Designing a minibinder against an AsnC family transcriptional regulator

The target is an AsnC family transcriptional regulator from Gammaproteobacteria, possibly a single domain of it. Its binding site combines helices, strands and loops, with both nonpolar and charged side chains.

Target sequence: MKDIIQLDSLDKRILNALQKDANLNGIALAEAVSSSPASCWRRIRAMQDAGILNKPVYLVDRIAVNKDIDVICMLKLVSHSELDAISFESFINQQDNIVECYTVSGEWDYLLRIVETDIRSYETFLKKVLLRHPTVAHANSRFALSRIKYTTAIPV

Starting binder, 65 residues: DEEEREALRRMFRNAADDAQAALRSGRLSPQEERVVRKIRDGAVALLAELAAEEGRDGFKYRFPQ

The binder meets the site with two helices. All structures and outcomes here come from computation, and no affinity has been measured. Each step mutates the working design, meaning the best binder so far, and mutated residues always belong to the binder.

Step 1 puts glutamine in place of Glu32 and histidine in place of Val35, both in helix 2. Glu32 hydrogen bonds to target Ser146, and Val35 rests against target Ile63 and Asp68. This variant is predicted to bind more loosely and is set aside. Gln32 only grazes Ser146, while His35 keeps Asp68 but loses Ile63, as does binder Gln31. Either the missing hydrogen bond or the reduced packing could be responsible.

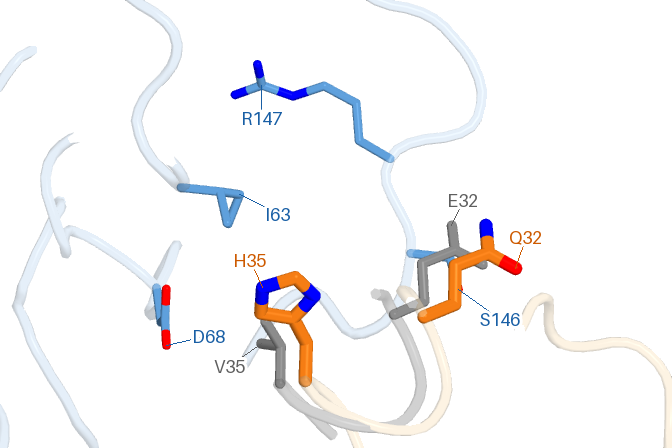
Histidine in place of Val35 and glutamine in place of Glu32 near target Ile63, Asp68, Ser146 and Arg147, with old side chains gray, new ones orange and target residues blue. Each close-up shows one of several predicted models, with close polar atoms joined by dashes; the text counts only contacts that most of the models share.

Step 2 puts asparagine in place of Glu3 and serine in place of Ala19 in helix 1, and arginine in place of Lys38 in helix 2. Glu3 and Ala19 skim target His138 and Leu145 respectively, and Lys38 forms a salt bridge with target Asp68. The computed reading is probably no real difference in affinity, so the working design stays. Asn3 has no stable contact, Ser19 still skims Leu145, and Arg38 preserves the bridge, suggesting that either positive side chain serves.

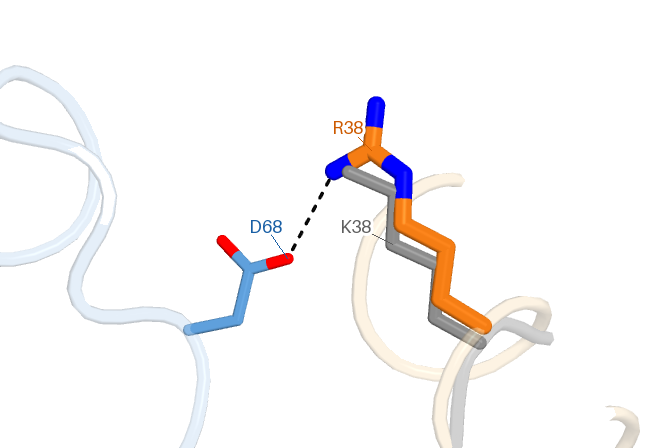
Arginine in place of Lys38, with target Asp68.

Step 3 puts glutamine in place of Glu33, a helix 2 residue without a lasting target contact. The mutation is predicted to have no effect on binding and is not kept. Gln33 finds no partner either, which probably explains why the charge matters little.

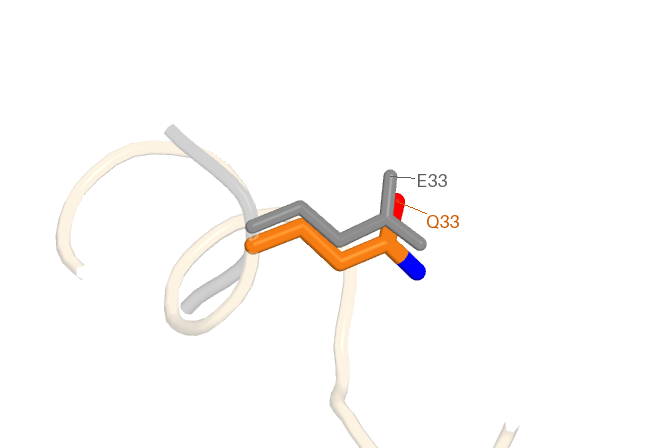
Glutamine in place of Glu33, with no target residue close enough to draw.

Step 4 puts methionine in place of Glu3, isoleucine in place of Ala19 and arginine in place of Glu49. The first two positions only brush the target, while Glu49, in helix 2, forms a salt bridge with target Arg120. The predicted outcome is a loss of affinity, and the mutations are dropped. Met3 has no regular partner, Ile19 packs against target Leu145, and Arg49 pairs with target Glu123 but lies against the positive Arg120. Replacing attraction with repulsion there may outweigh the added contacts.

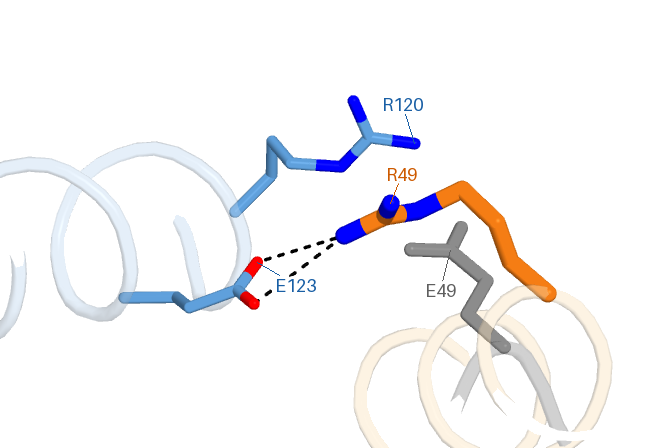
Arginine in place of Glu49, with target Arg120 and Glu123.

Step 5 puts glutamine in place of Glu4, which leans from helix 1 onto target Leu131. As modeled, this appears to leave binding unaffected, and Glu4 stays. Gln4 keeps the same contact, plausibly because it is similar in size. Binder Val35 slips off target Ile63 without evident cost.

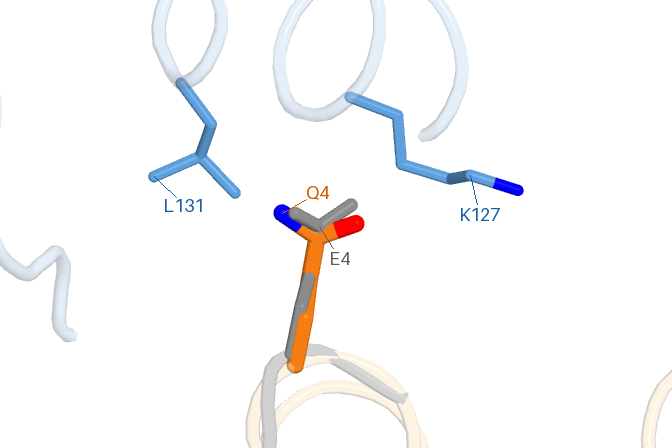
Glutamine in place of Glu4, with target Lys127 and Leu131.

Step 6 puts lysine in place of Glu3, serine in place of Phe12 and phenylalanine in place of Leu46. Phe12 in helix 1 and Leu46 in helix 2 both cover target Ile119 and Glu123, Leu46 also meets target Arg120, and Glu3 is peripheral. The variant is expected to bind more loosely and is discarded. Lys3 has no lasting contact, Ser12 hydrogen bonds to Glu123, and Phe46 retains only Glu123. Both positions lose Ile119, so reduced nonpolar packing is a likely contributor.

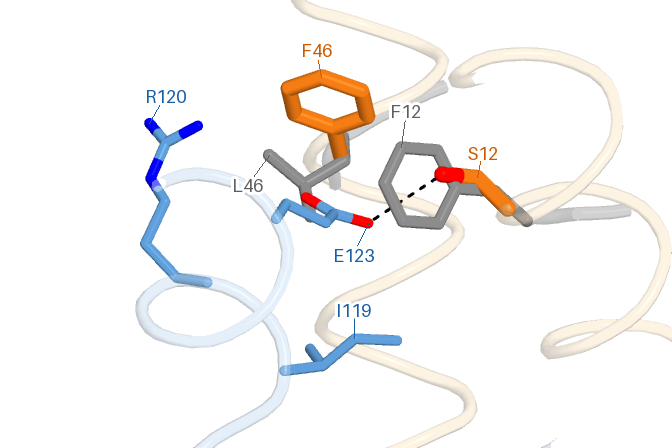
Phenylalanine in place of Leu46 and serine in place of Phe12, with target Ile119, Arg120 and Glu123.

Step 7 puts histidine in place of Phe12, glutamate in place of Gln31 and glutamine in place of Glu33. Phe12 lies on target Ile119 and Glu123, Gln31 in helix 2 touches target Ile63, and Glu33 has no target partner. The prediction points to a probable gain in affinity, and all three enter the working design. His12 keeps both contacts and adds a hydrogen bond to Glu123. Glu31 still touches Ile63, though near the negative target Asp61, and Gln33 remains unengaged. A ring that both packs and hydrogen bonds is an attractive explanation, but its contribution is not isolated.

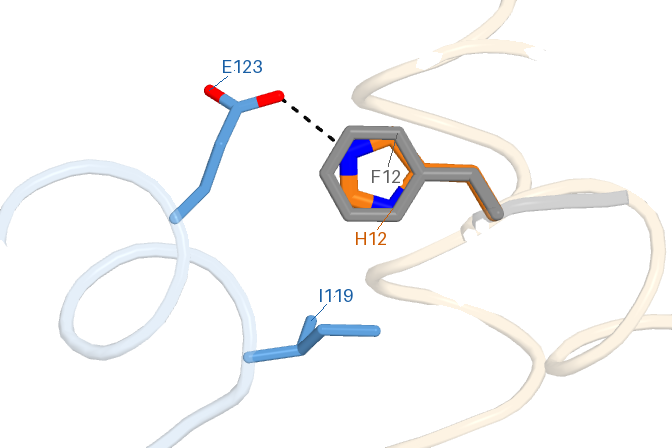
Histidine in place of Phe12, with target Ile119 and Glu123.

Step 8 puts tyrosine in place of both Ile39 and Glu49 in helix 2. Ile39 sits against target Ile69, and Glu49 pairs with target Arg120. The combination is predicted to weaken binding greatly and is rejected. The binder can no longer be placed reliably, so contacts cannot explain the result. Crowding at position 39 and loss of the salt bridge are both possibilities.

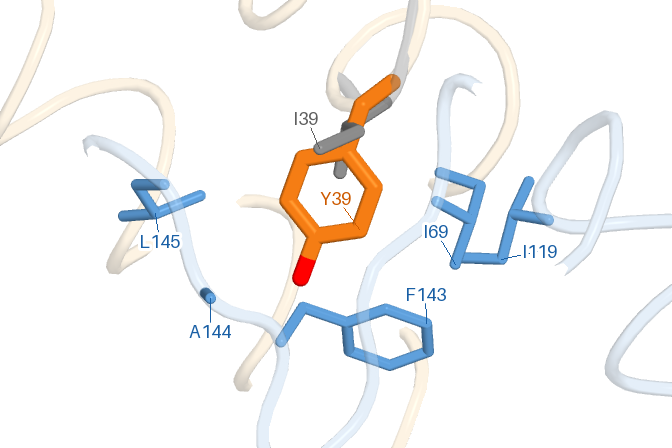
Tyrosine in place of Ile39, with target Ile69, Ile119, Phe143, Ala144 and Leu145.

Step 9 puts methionine in place of Ala7, a helix 1 residue with no consistent target contact. The predicted outcome is a gain of affinity, and Met7 is carried forward. It reaches target Leu126, while binder Leu8 adds contact with target Glu123. The longer, flexible side chain probably covers nonpolar surface that alanine cannot reach.

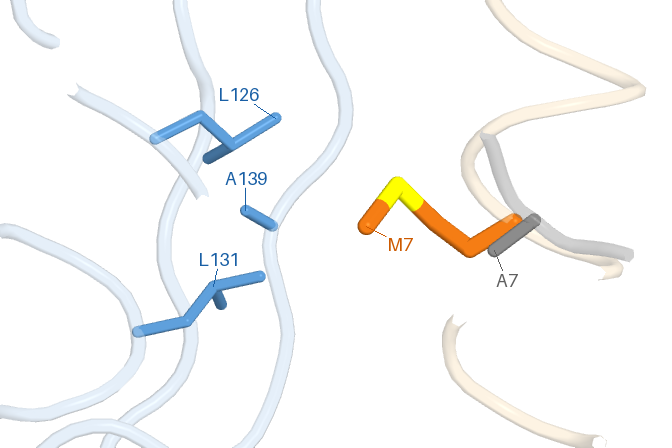
Methionine in place of Ala7, with target Leu126, Leu131 and Ala139.

Step 10 puts valine in place of both Glu3 and Ala19, and tyrosine in place of Glu49. The first two graze target His138 and Leu145, and Glu49 bridges to target Arg120. In the model, this appears to impair binding severely, so the working design stands. Val19 still only grazes Leu145, and neither Val3 nor Tyr49 holds a target contact. Every variant lacking Glu49 has fared worse, which implicates its salt bridge, although other mutations always accompany the change.

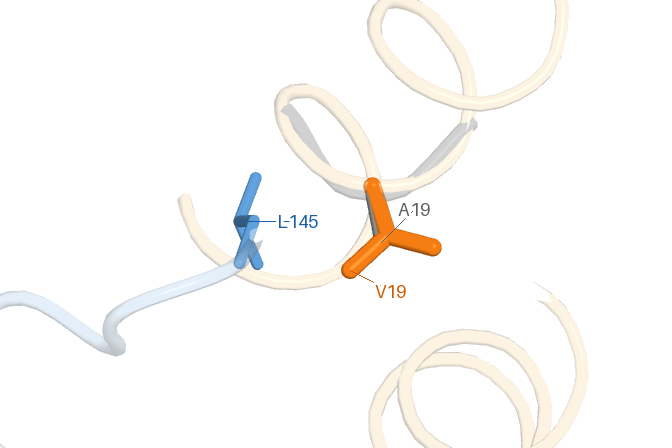
Valine in place of Ala19, with target Leu145.

Step 11 puts histidine in place of Leu8, which packs from helix 1 against target Glu123 and Lys127. This binder is predicted to bind far more loosely, and Leu8 stays. His8 keeps both contacts, adds target Leu126 and hydrogen bonds to Glu123, so the contacts alone do not explain the loss. Partly burying a polar ring may cost more than the hydrogen bond returns.

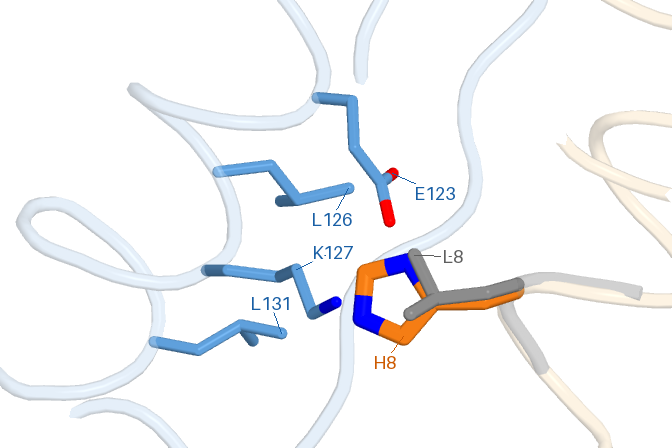
Histidine in place of Leu8, with target Glu123, Leu126, Lys127 and Leu131.

Step 12 puts asparagine in place of Val36 and leucine in place of Ile39. These helix 2 residues touch target Leu145 and Ile69 respectively. The computed reading is a probable gain in affinity, and both mutations join the working design. Asn36 hydrogen bonds to the backbone of Leu145, and Leu39 spans target Ile69, Ile119 and Phe143. Binder Lys38 also gains a hydrogen bond to the backbone of target Thr117. Leucine branches farther from the main chain and may fit this nonpolar cluster better, but the new hydrogen bonds could matter as much.

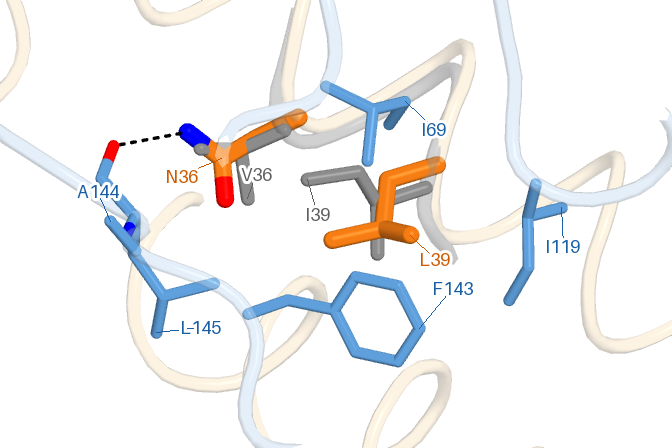
Leucine in place of Ile39 and asparagine in place of Val36, with target Ile69, Ile119, Phe143, Ala144 and Leu145.

Step 13 puts tyrosine in place of Leu8, tryptophan in place of Met11 and methionine in place of Leu39. Leu8 meets target Glu123 and Lys127, Met11 in helix 1 meets target Tyr122, Leu126, Ser141 and Phe143, and Leu39 occupies the cluster just described. The set is predicted to weaken binding sharply and is dropped. Tyr8 gains Leu126 while Trp11 and binder Met7 lose it, and Met39 loses target Ile119. Trp11 does gain Glu123 and a hydrogen bond to the Ser141 backbone, but the larger rings may disturb an already close fit.

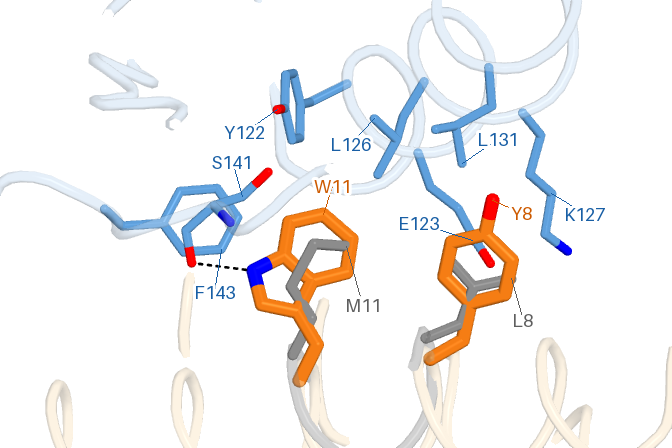
Tryptophan in place of Met11 and tyrosine in place of Leu8, with target Tyr122, Glu123, Leu126, Lys127, Leu131, Ser141 and Phe143.

Step 14 puts asparagine in place of Asp18 and isoleucine in place of Val35. Asp18 in helix 1 brushes target Leu145, and Val35 rests on target Ile63 and Asp68. The predicted outcome is essentially no change in affinity, and neither is kept. Both new residues repeat the old contacts, suggesting that position 35 has room for an extra carbon but gains little from it.

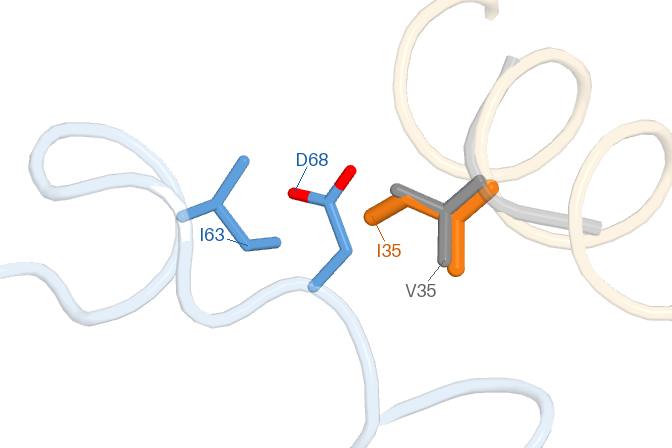
Isoleucine in place of Val35, with target Ile63 and Asp68.

Step 15 puts leucine in place of Met11 and threonine in place of Glu32. Met11 touches target Tyr122, Leu126, Ser141 and Phe143, and Glu32 packs against and hydrogen bonds to target Ser146. As modeled, the pair appears to impair binding and is set aside. Leu11 loses Tyr122 and Leu126, and Thr32 touches Ser146 without the hydrogen bond. Shorter reach at either position could account for this.

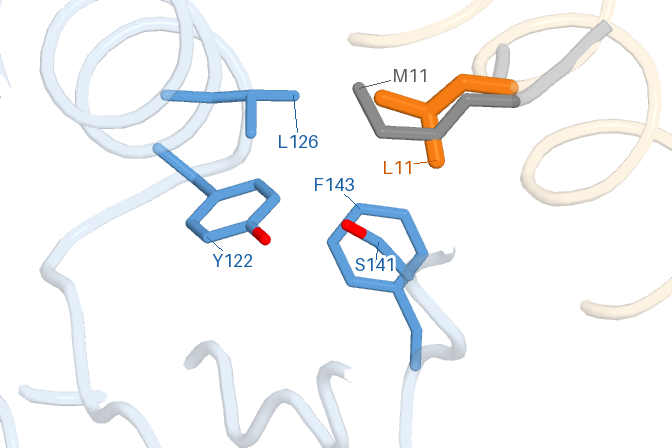
Leucine in place of Met11, with target Tyr122, Leu126, Ser141 and Phe143.

Step 16 puts isoleucine in place of Leu8, beside target Glu123 and Lys127. This variant is predicted to bind much like the working design, which is retained. Ile8 keeps both contacts and adds target Leu126. His8 and Tyr8 reach Leu126 too, so aliphatic character seems more important here than that extra contact.

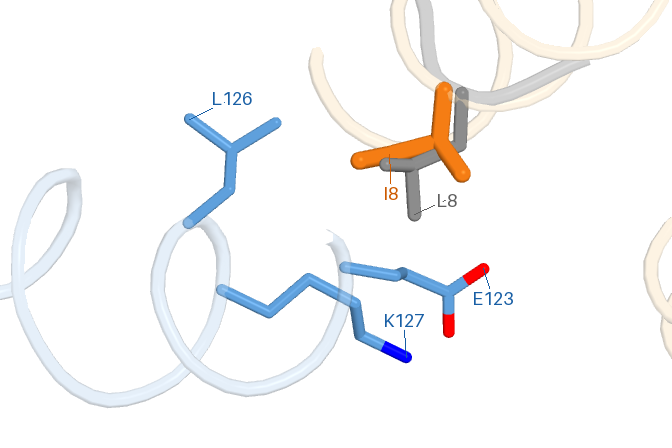
Isoleucine in place of Leu8, with target Glu123, Leu126 and Lys127.

Step 17 puts serine in place of Ala15 and leucine in place of Glu31. Ala15 in helix 1 sits on target Phe143, and Glu31 touches target Ile63 near target Asp61. The prediction points to a probable loss in affinity, so neither is adopted. Both packing contacts survive and the charge repulsion with Asp61 disappears, but binder Lys38 loses its hydrogen bond to target Thr117. That loss, or a polar hydroxyl against Phe143, may be the cause.

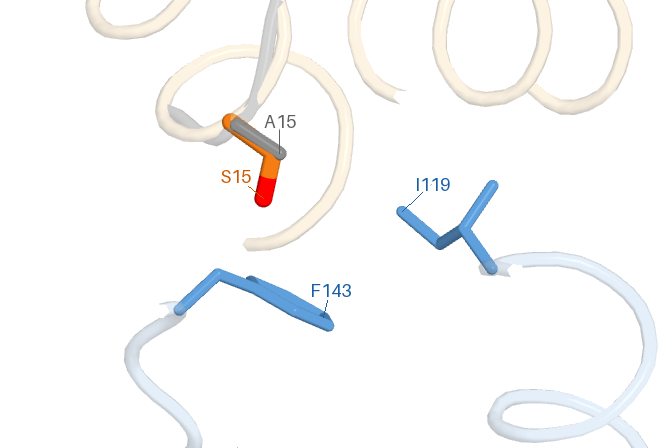
Serine in place of Ala15, with target Ile119 and Phe143.

The best design overall is the one from step 12, carrying Met7, His12, Glu31, Gln33, Asn36 and Leu39. It is predicted to bind far better than the starting binder, and its interface is modeled with confidence.

Final sequence: DEEEREMLRRMHRNAADDAQAALRSGRLSPEEQRVNRKLRDGAVALLAELAAEEGRDGFKYRFPQ

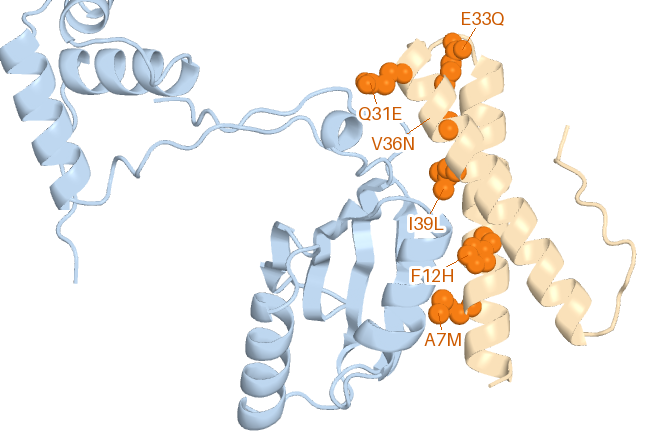
The whole final complex, with the target pale blue, the binder pale orange and side chains that differ from the start as orange spheres.

On binder helix 1, the predictions favor flexible nonpolar side chains at positions 7 and 11, where both methionines reach target Leu126 and Met11 extends to target Tyr122, Ser141 and Phe143. They favor leucine or isoleucine at 8, histidine at 12 against target Ile119 and Glu123, and keeping alanine at 15.

On helix 2, they favor valine or isoleucine at 35 and leucines at 39 and 46 around target Ile119. Polar contacts surround this packing: binder Glu32 with target Ser146, binder Asn36 with the target Leu145 backbone, a positive residue at 38 with target Asp68, and binder Glu49 with target Arg120. Many of these preferences rest on grouped mutations and remain tentative. The predictions argue against histidine at 8 and, less directly, against bulky aromatics at 8, 11, 39 and 46 or giving up the negative charge at 49. They favor added contacts where the existing packing and charge pairs largely survive.